# Side-chain swaps in a minibinder against Cox17

The target is the cytochrome c oxidase copper chaperone Cox17 from Pezizomycotina.

Target sequence: MSLPAFTSISTALNSSTSSPAESSSKPKPCCVCKTEKAARDDCMLFSKSDDAAQQECRPLVEQYKSCMAGFGFKI

Starting binder sequence: GNPKSPRAQVERIRERLFRRLMRVNPGDPPPDEEDLRSMARRFNKRLREVAAPIPGGLEYAHISFAEFRRRYEEWRAQ

Predicted starting complex, target first:
Amino acid sequence: MSLPAFTSISTALNSSTSSPAESSSKPKPCCVCKTEKAARDDCMLFSKSDDAAQQECRPLVEQYKSCMAGFGFKI
Amino acid sequence: GNPKSPRAQVERIRERLFRRLMRVNPGDPPPDEEDLRSMARRFNKRLREVAAPIPGGLEYAHISFAEFRRRYEEWRAQ
Repeated sequence: MSLPAFTSISTALNSSTSSPAESSSKPKPCCVCKTEKAARDDCMLFSKSDDAAQQECRPLVEQYKSCMAGFGFKI
Repeated sequence: GNPKSPRAQVERIRERLFRRLMRVNPGDPPPDEEDLRSMARRFNKRLREVAAPIPGGLEYAHISFAEFRRRYEEWRAQ
């Protein structure tokens, strides 16, 4: 089966940096990880049912939580 | 009133979407105003998309930012 669709390569620079040390200053919690929060919220809004939203959006919930933990915020 | 009216159908959708959005919010930090406006814009986009197949539904497929913020703050105060 061939795939004749146009595709944009979107994740070419997702290199994992094993850098446990954080910067000396923290931005405010309201103002970081906004892309991840938006993706989580969109998934919840788009899902077919409440149960489906909880299951299907779990990776995005975890992604936002992990992003926030990288800045030192526990959610 | 007819429970199948476009208004009644869209209002039920609006309530369900709001509850879903709030289910993931309890641990979130308080959003700034720009973030709240962004949330309201996304909410309205999805509300319009879900309401579009309903004849006459688009007339009711919008929440003002002031009303969205008020409902969000009421929910956070619980």

All structures and changes in binding described here are computed predictions, not measurements.

## Helix 1 and the loop that follows it

The first design makes the swap L17->F in binder helix 1, where the leucine only grazes the target's L45. The swap is computed to be neutral, and the starting binder remains the running best. The phenylalanine rests more fully against L45, and binder R19 gains a salt bridge to target D50, while binder R42 loses one to target D42. These gains and losses may offset each other.

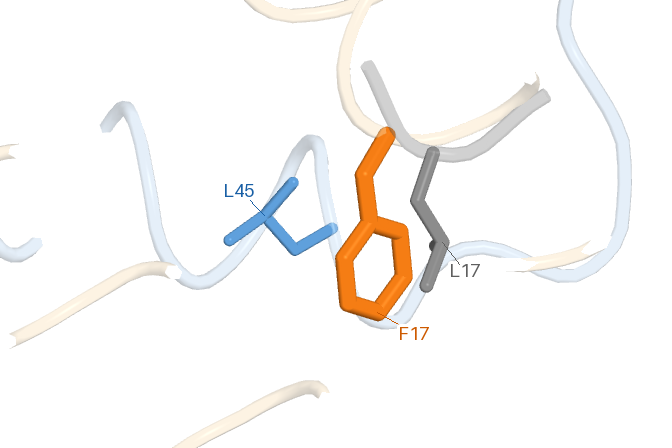
L17->F beside target L45, with the old side chain in gray, the new one in orange and the target's residues in blue. Here and below, any dashes link polar atoms that lie close in one sampled model; the description keeps to bonds found in a majority of the models.

L21->I + V24->I alters two hydrophobic residues of the same helix. L21 lies against the target's D41 and L45, while V24 lies against the target's R40 and M44 and hydrogen-bonds to R40 through its backbone. Affinity is expected to stay about the same. I21 keeps only the L45 contact, and I24 keeps both packing partners without the hydrogen bond, so the surface appears to tolerate these similar side chains.

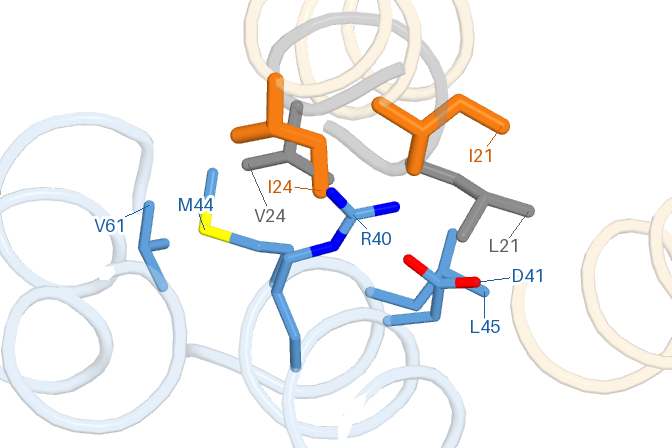
L21->I + V24->I, with target R40, D41, M44, L45 and V61.

V24->I is next made alone, again replacing the valine that meets the target's R40 and M44. This too is computed to be neutral and is not kept. The isoleucine additionally reaches target D41 but lacks the backbone hydrogen bond, and its extra carbon seems to bring no net benefit.

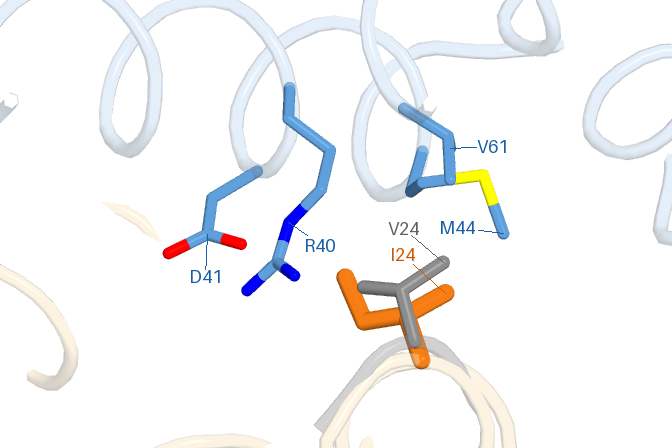
V24->I, with target R40, D41, M44 and V61.

In L21->S + D28->K, the leucine touching the target's D41 and L45 is replaced along with a loop aspartate that forms a salt bridge with the target's R40. The pair is computed to be strongly unfavorable, and the binder can no longer be placed reliably on the target. Serine removes nonpolar bulk, and lysine brings a positive charge toward an arginine. Either could be responsible.

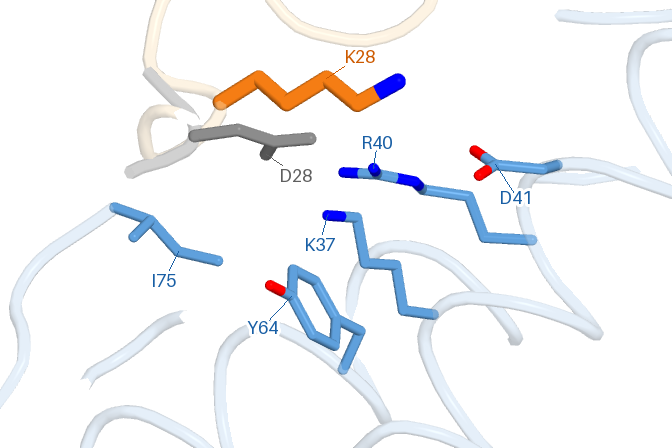
D28->K, with target K37, R40, D41, Y64 and I75.

## The N terminus and positions across the binder

G1->S changes the binder's first residue, which has no lasting contact with the target. The swap is expected to enhance affinity, and this design becomes the running best. The serine makes no lasting contact either, so the interface does not explain the gain.

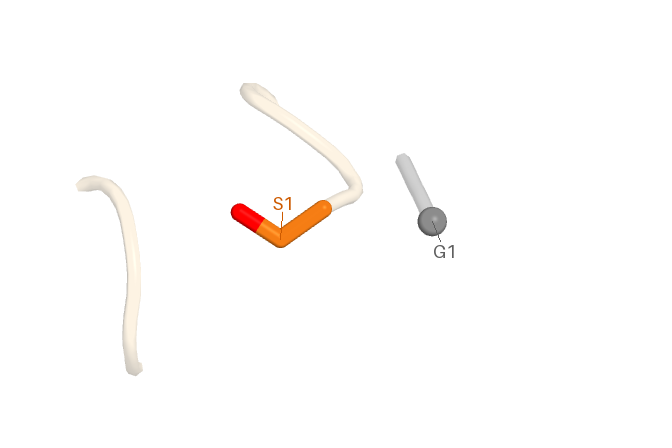
G1->S, with the old binder laid onto the new pose and no target residue near enough to be drawn.

The following design combines L21->M + P29->R + R46->Y. Binder L21 touches target D41, and the binder's loop residue P29 sits against the target's own P29 and M68. R46, in binder helix 2, lies along target L45 and F46 and hydrogen-bonds to the L45 backbone. A large reduction in affinity is expected, with no dependable bound arrangement. Losing the proline's rigid, nonpolar ring or the arginine's backbone bond could matter, but the swaps cannot be judged separately.

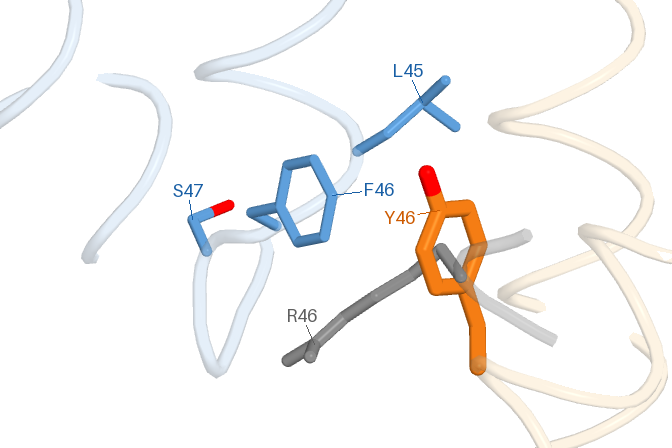
R46->Y, with target L45, F46 and S47.

P26->E + D35->E + A66->E places glutamates in the loop, helix 2 and helix 3. Of the old residues, only D35 engages the target, through a salt bridge with K37. The combination is computed to be favorable, and all three swaps enter the running best.

E35 keeps that bridge, although it approaches the like-charged target D41, while E26 and E66 form no persistent contacts. Binder R42 gains a bridge to D41 and moves near target K37, and binder R16, R23 and E49 lose some packing. A longer acid at position 35 may suit this cluster of charges, but no single swap can be credited.

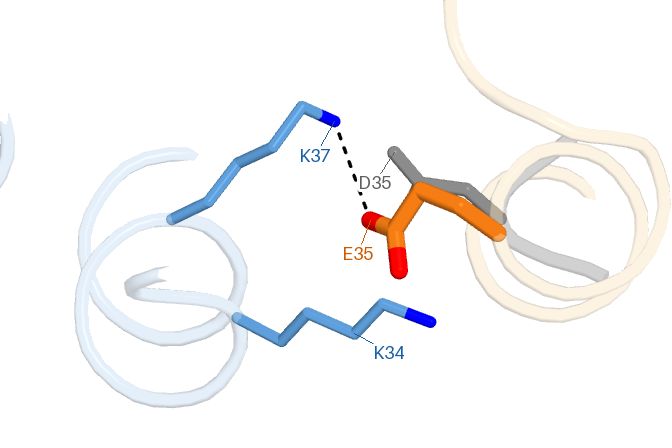
D35->E, with target K34 and K37.

## Helix 2 and the loop before it

R46->L replaces the arginine that lies along the target's L45 and F46 and now hydrogen-bonds to the backbone of both. The swap is computed to be unfavorable. Leucine still touches both residues but has no polar tip to bond with their backbone. The arginine probably does two jobs, with its carbon chain covering the hydrophobic patch and its guanidinium group securing the edge.

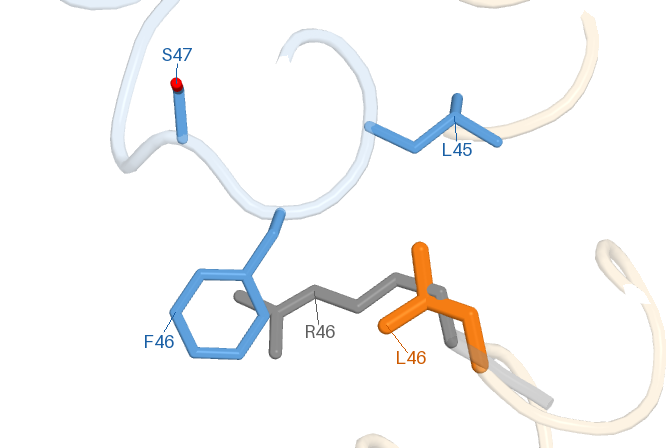
R46->L, with target L45, F46 and S47.

With D28->N, the loop aspartate paired with the target's R40 becomes an amide. Little change in affinity is expected, and the running best stands. Asparagine hydrogen-bonds to R40 in place of the salt bridge, suggesting that a polar partner suffices here without a full charge.

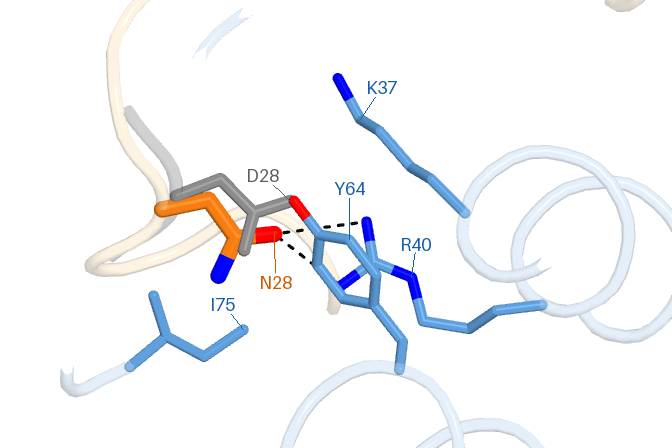
D28->N, with target K37, R40, Y64 and I75.

R42->W acts on a helix 2 arginine that touches the target's A38, forms salt bridges with the target's D41 and D42, and lies near its K37. The swap is expected to reduce affinity. Tryptophan settles against D41, D42 and L45 but cannot balance the acidic charges. Nearby, the bridge from binder E35 to target K37 disappears, as does some packing by binder L21 and R46, despite new contacts from binder R20 and V50. The bulky ring seems a poor substitute for a positive charge at this acidic spot.

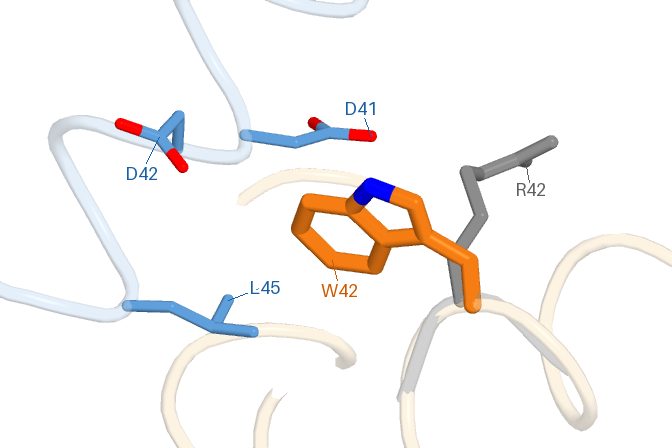
R42->W, with the old binder laid onto the new pose and target D41, D42 and L45 drawn.

The next design is N25->F + E35->Q + E49->M. At the end of helix 1, N25 brushes the target's K37, R40 and D41. In helix 2, E35 bridges to target K37 and E49 lightly touches target F46. Together the swaps are computed to be unfavorable.

M49 makes fuller contact with F46, but F25 only skims K37 and R40, and Q35 trades the salt bridge for contact with target C30. Binder V24 also loses its backbone bond to R40. The lost polar interactions plausibly outweigh the added packing, though the share of each swap is unknown.

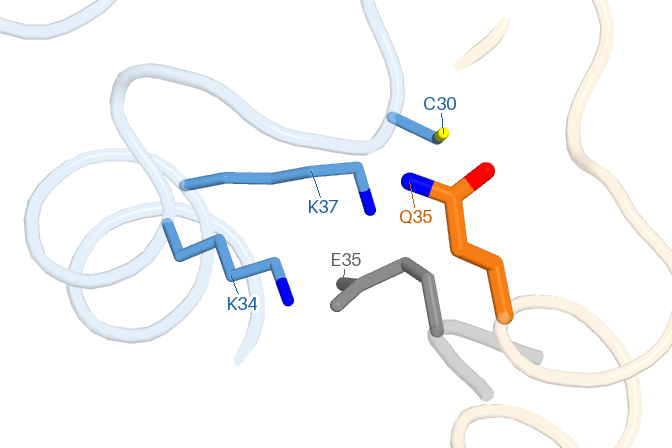
E35->Q, with target C30, K34 and K37.

D28->M returns to the aspartate that bridges to the target's R40. Affinity is expected to fall. Methionine lies against target Y64 and I75 and gives up the interaction with R40. Since asparagine is tolerated, the likely cost is the loss of a hydrogen-bond acceptor for the arginine, which the new hydrophobic contacts do not repay.

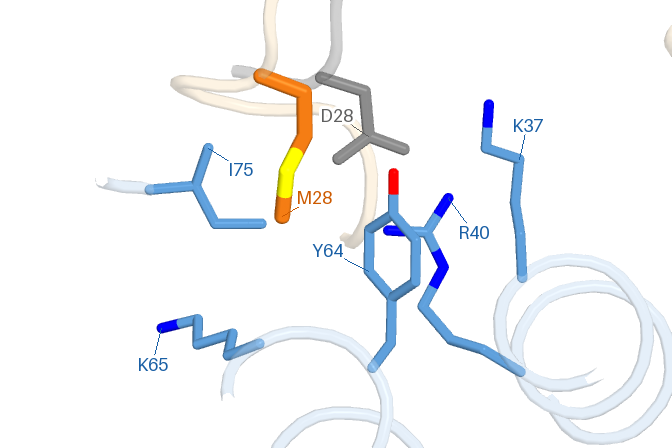
D28->M, with target K37, R40, Y64, K65 and I75.

## Helix 1 and the adjoining loop

V24->E puts an acid in place of the valine that rests on the target's R40 and M44 and bonds to R40 through its backbone. The change is computed to be unfavorable. Glutamate retains these contacts and even adds a salt bridge to R40. Because valine and isoleucine both fare better, the site probably prefers a nonpolar side chain, with the cost of partly burying a charge beside M44 exceeding the value of the bridge.

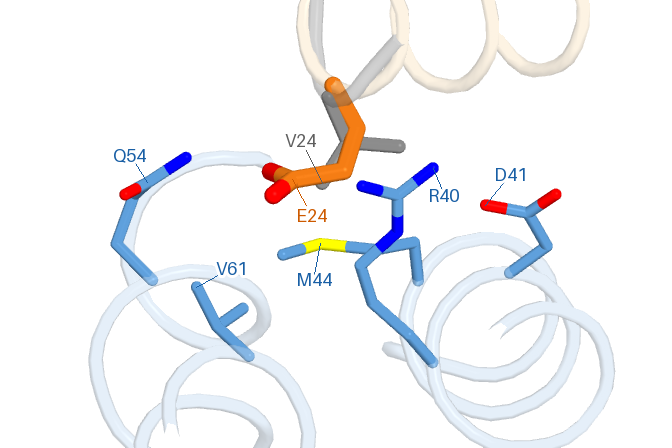
V24->E, with target R40, D41, M44, Q54 and V61.

P31->S replaces a loop proline that has only a glancing contact with the target's C30. The swap is expected to reduce affinity sharply, and no well-defined complex emerges. So small a contact does not account for this. Proline restricts the backbone and may hold the loop in the shape that presents binder D28 and P29 to the target.

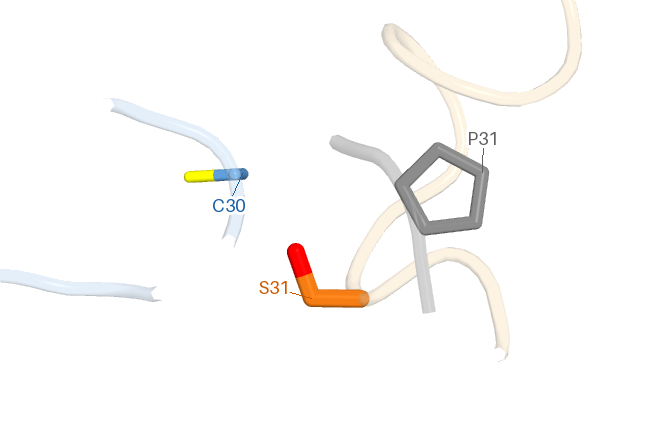
P31->S, with target C30.

N25->Q lengthens the amide side chain that sits at the fringe of the target's K37, R40 and D41. This is computed to be favorable, and the design is carried forward as the running best. Glutamine hydrogen-bonds to each of those residues. Its additional methylene probably brings the amide, which can both donate and accept hydrogen bonds, within reach of groups that asparagine only approaches.

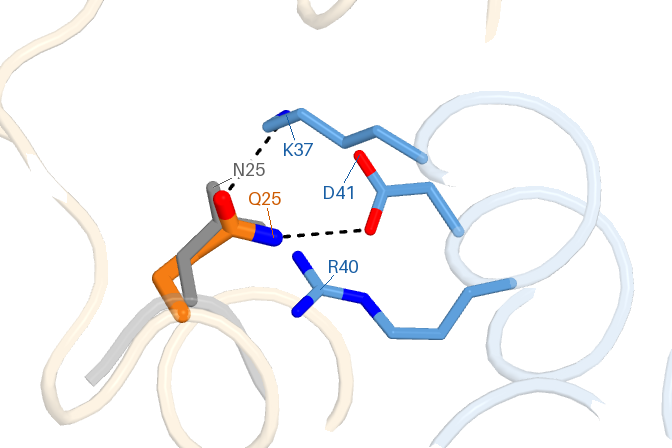
N25->Q, with target K37, R40 and D41.

Q25->W then replaces this glutamine, with its bonds to the target's K37, R40 and D41, by a large aromatic residue. Affinity is expected to be essentially unchanged, so glutamine stays. Tryptophan keeps only the hydrogen bond to D41. Binder D28 gains a bridge to K37 and binder M39 meets target D41 and L45, while binder L17 and D32 lose contacts. Reaching D41 with a donor may be what matters most, or the rearranged neighbors may compensate.

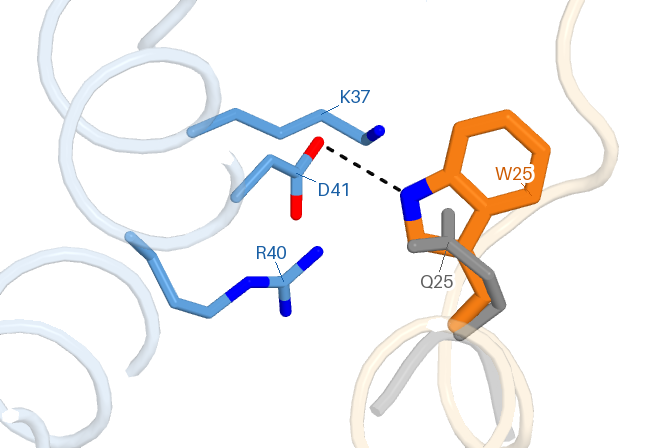
Q25->W, with the old binder laid onto the new pose and target K37, R40 and D41 drawn.

R19->A trims a helix 1 arginine that, in the running best, forms a salt bridge with the target's D50. The swap is computed to be neutral and is not retained. Alanine has no regular contact with the target. Binder R46 gains a bond to the backbone of target S47, and binder L17 leaves target L45. The bridge appears dispensable, perhaps because the neighboring binder R20 can also pair with D50.

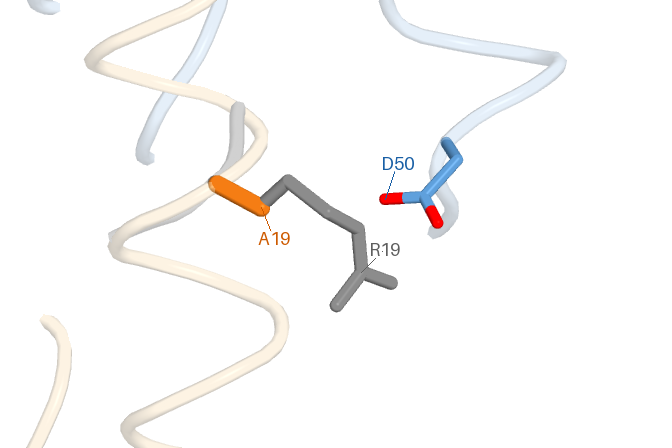
R19->A, with target D50.

## Around the target's L45 and C30

R46->V shortens the helix 2 residue that covers the target's L45 and F46 and bonds to the L45 backbone. The swap is computed to be strongly unfavorable, and the binder adopts a different pose. Valine touches only L45. Leucine at this position loses the backbone bonding, whereas valine also loses F46 and is less suited to a helix, which may explain its larger penalty.

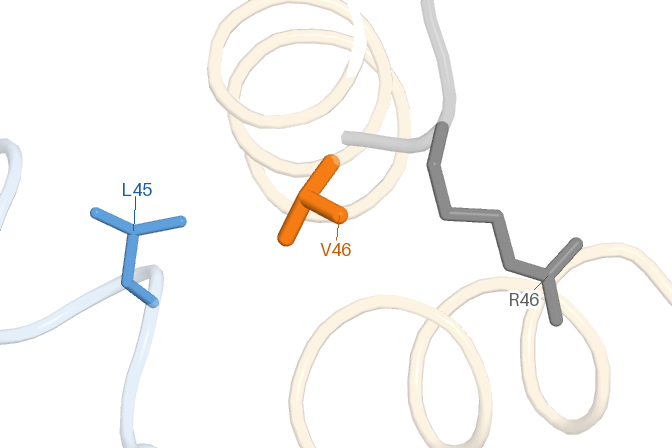
R46->V, with the old binder laid onto the new pose and target L45 drawn.

L21->F + D32->S changes the helix 1 leucine lying against the target's D41 and L45, together with a loop aspartate touching the target's C30. The pair is expected to enhance affinity and joins the running best. F21 and S32 keep the same partners, and binder R46 gains a hydrogen bond to the backbone of target S47. The ring may fill the space beside L45 more completely, or a small neutral residue may sit more easily by C30. Neither swap is examined alone.

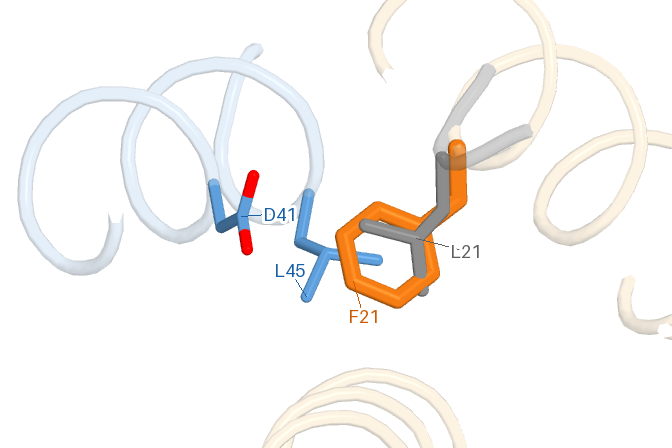
L21->F, with target D41 and L45.

## The interface as a whole

The best design overall carries G1->S + L21->F + N25->Q + P26->E + D32->S + D35->E + A66->E. Its interface is predicted with confidence, and it is expected to have much greater affinity than the starting binder.

Final binder sequence: SNPKSPRAQVERIRERLFRRFMRVQEGDPPPSEEELRSMARRFNKRLREVAAPIPGGLEYAHISFEEFRRRYEEWRAQ

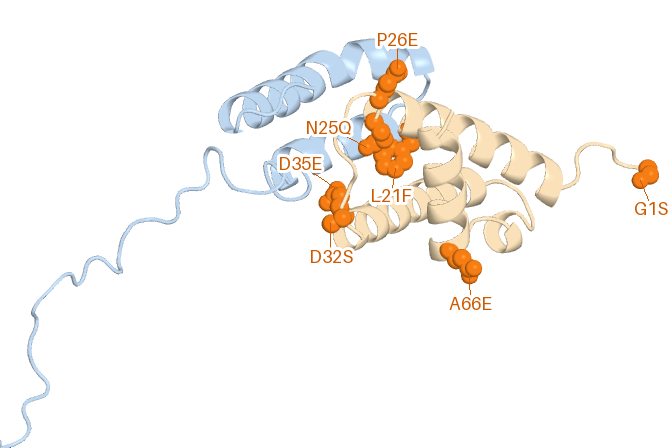
The final complex, with the target in pale blue, the binder in pale orange and the side chains that differ from the start as orange spheres.

The predictions favor nonpolar cover for the target's M44 and L45, supplied by binder L17, F21 and either valine or isoleucine at position 24. Beside this patch they favor arginine at binder position 46, which lies across target L45 and F46 while bonding to the backbone. Binder R20 likewise combines packing, backbone bonds and a bridge to target D50, although it is never varied.

The target's charged stretch from K37 to D42 is best served, in these models, by polar partners. These are aspartate or asparagine at binder position 28 for R40, arginine at 42 for D42, and a hydrogen-bond donor at 25 long enough to reach D41, such as glutamine or tryptophan. Glutamate at 35 pairs with target K37, though the support for it, as for F21 and S32, comes only from combined swaps. The loop is best left with P31, and probably with P29, which meets target P29 and M68.

The predictions disfavor a negative charge at binder position 24, the loss of the proline at 31, and trading the polar interactions at 28, 42 or 46 for hydrophobic contact alone.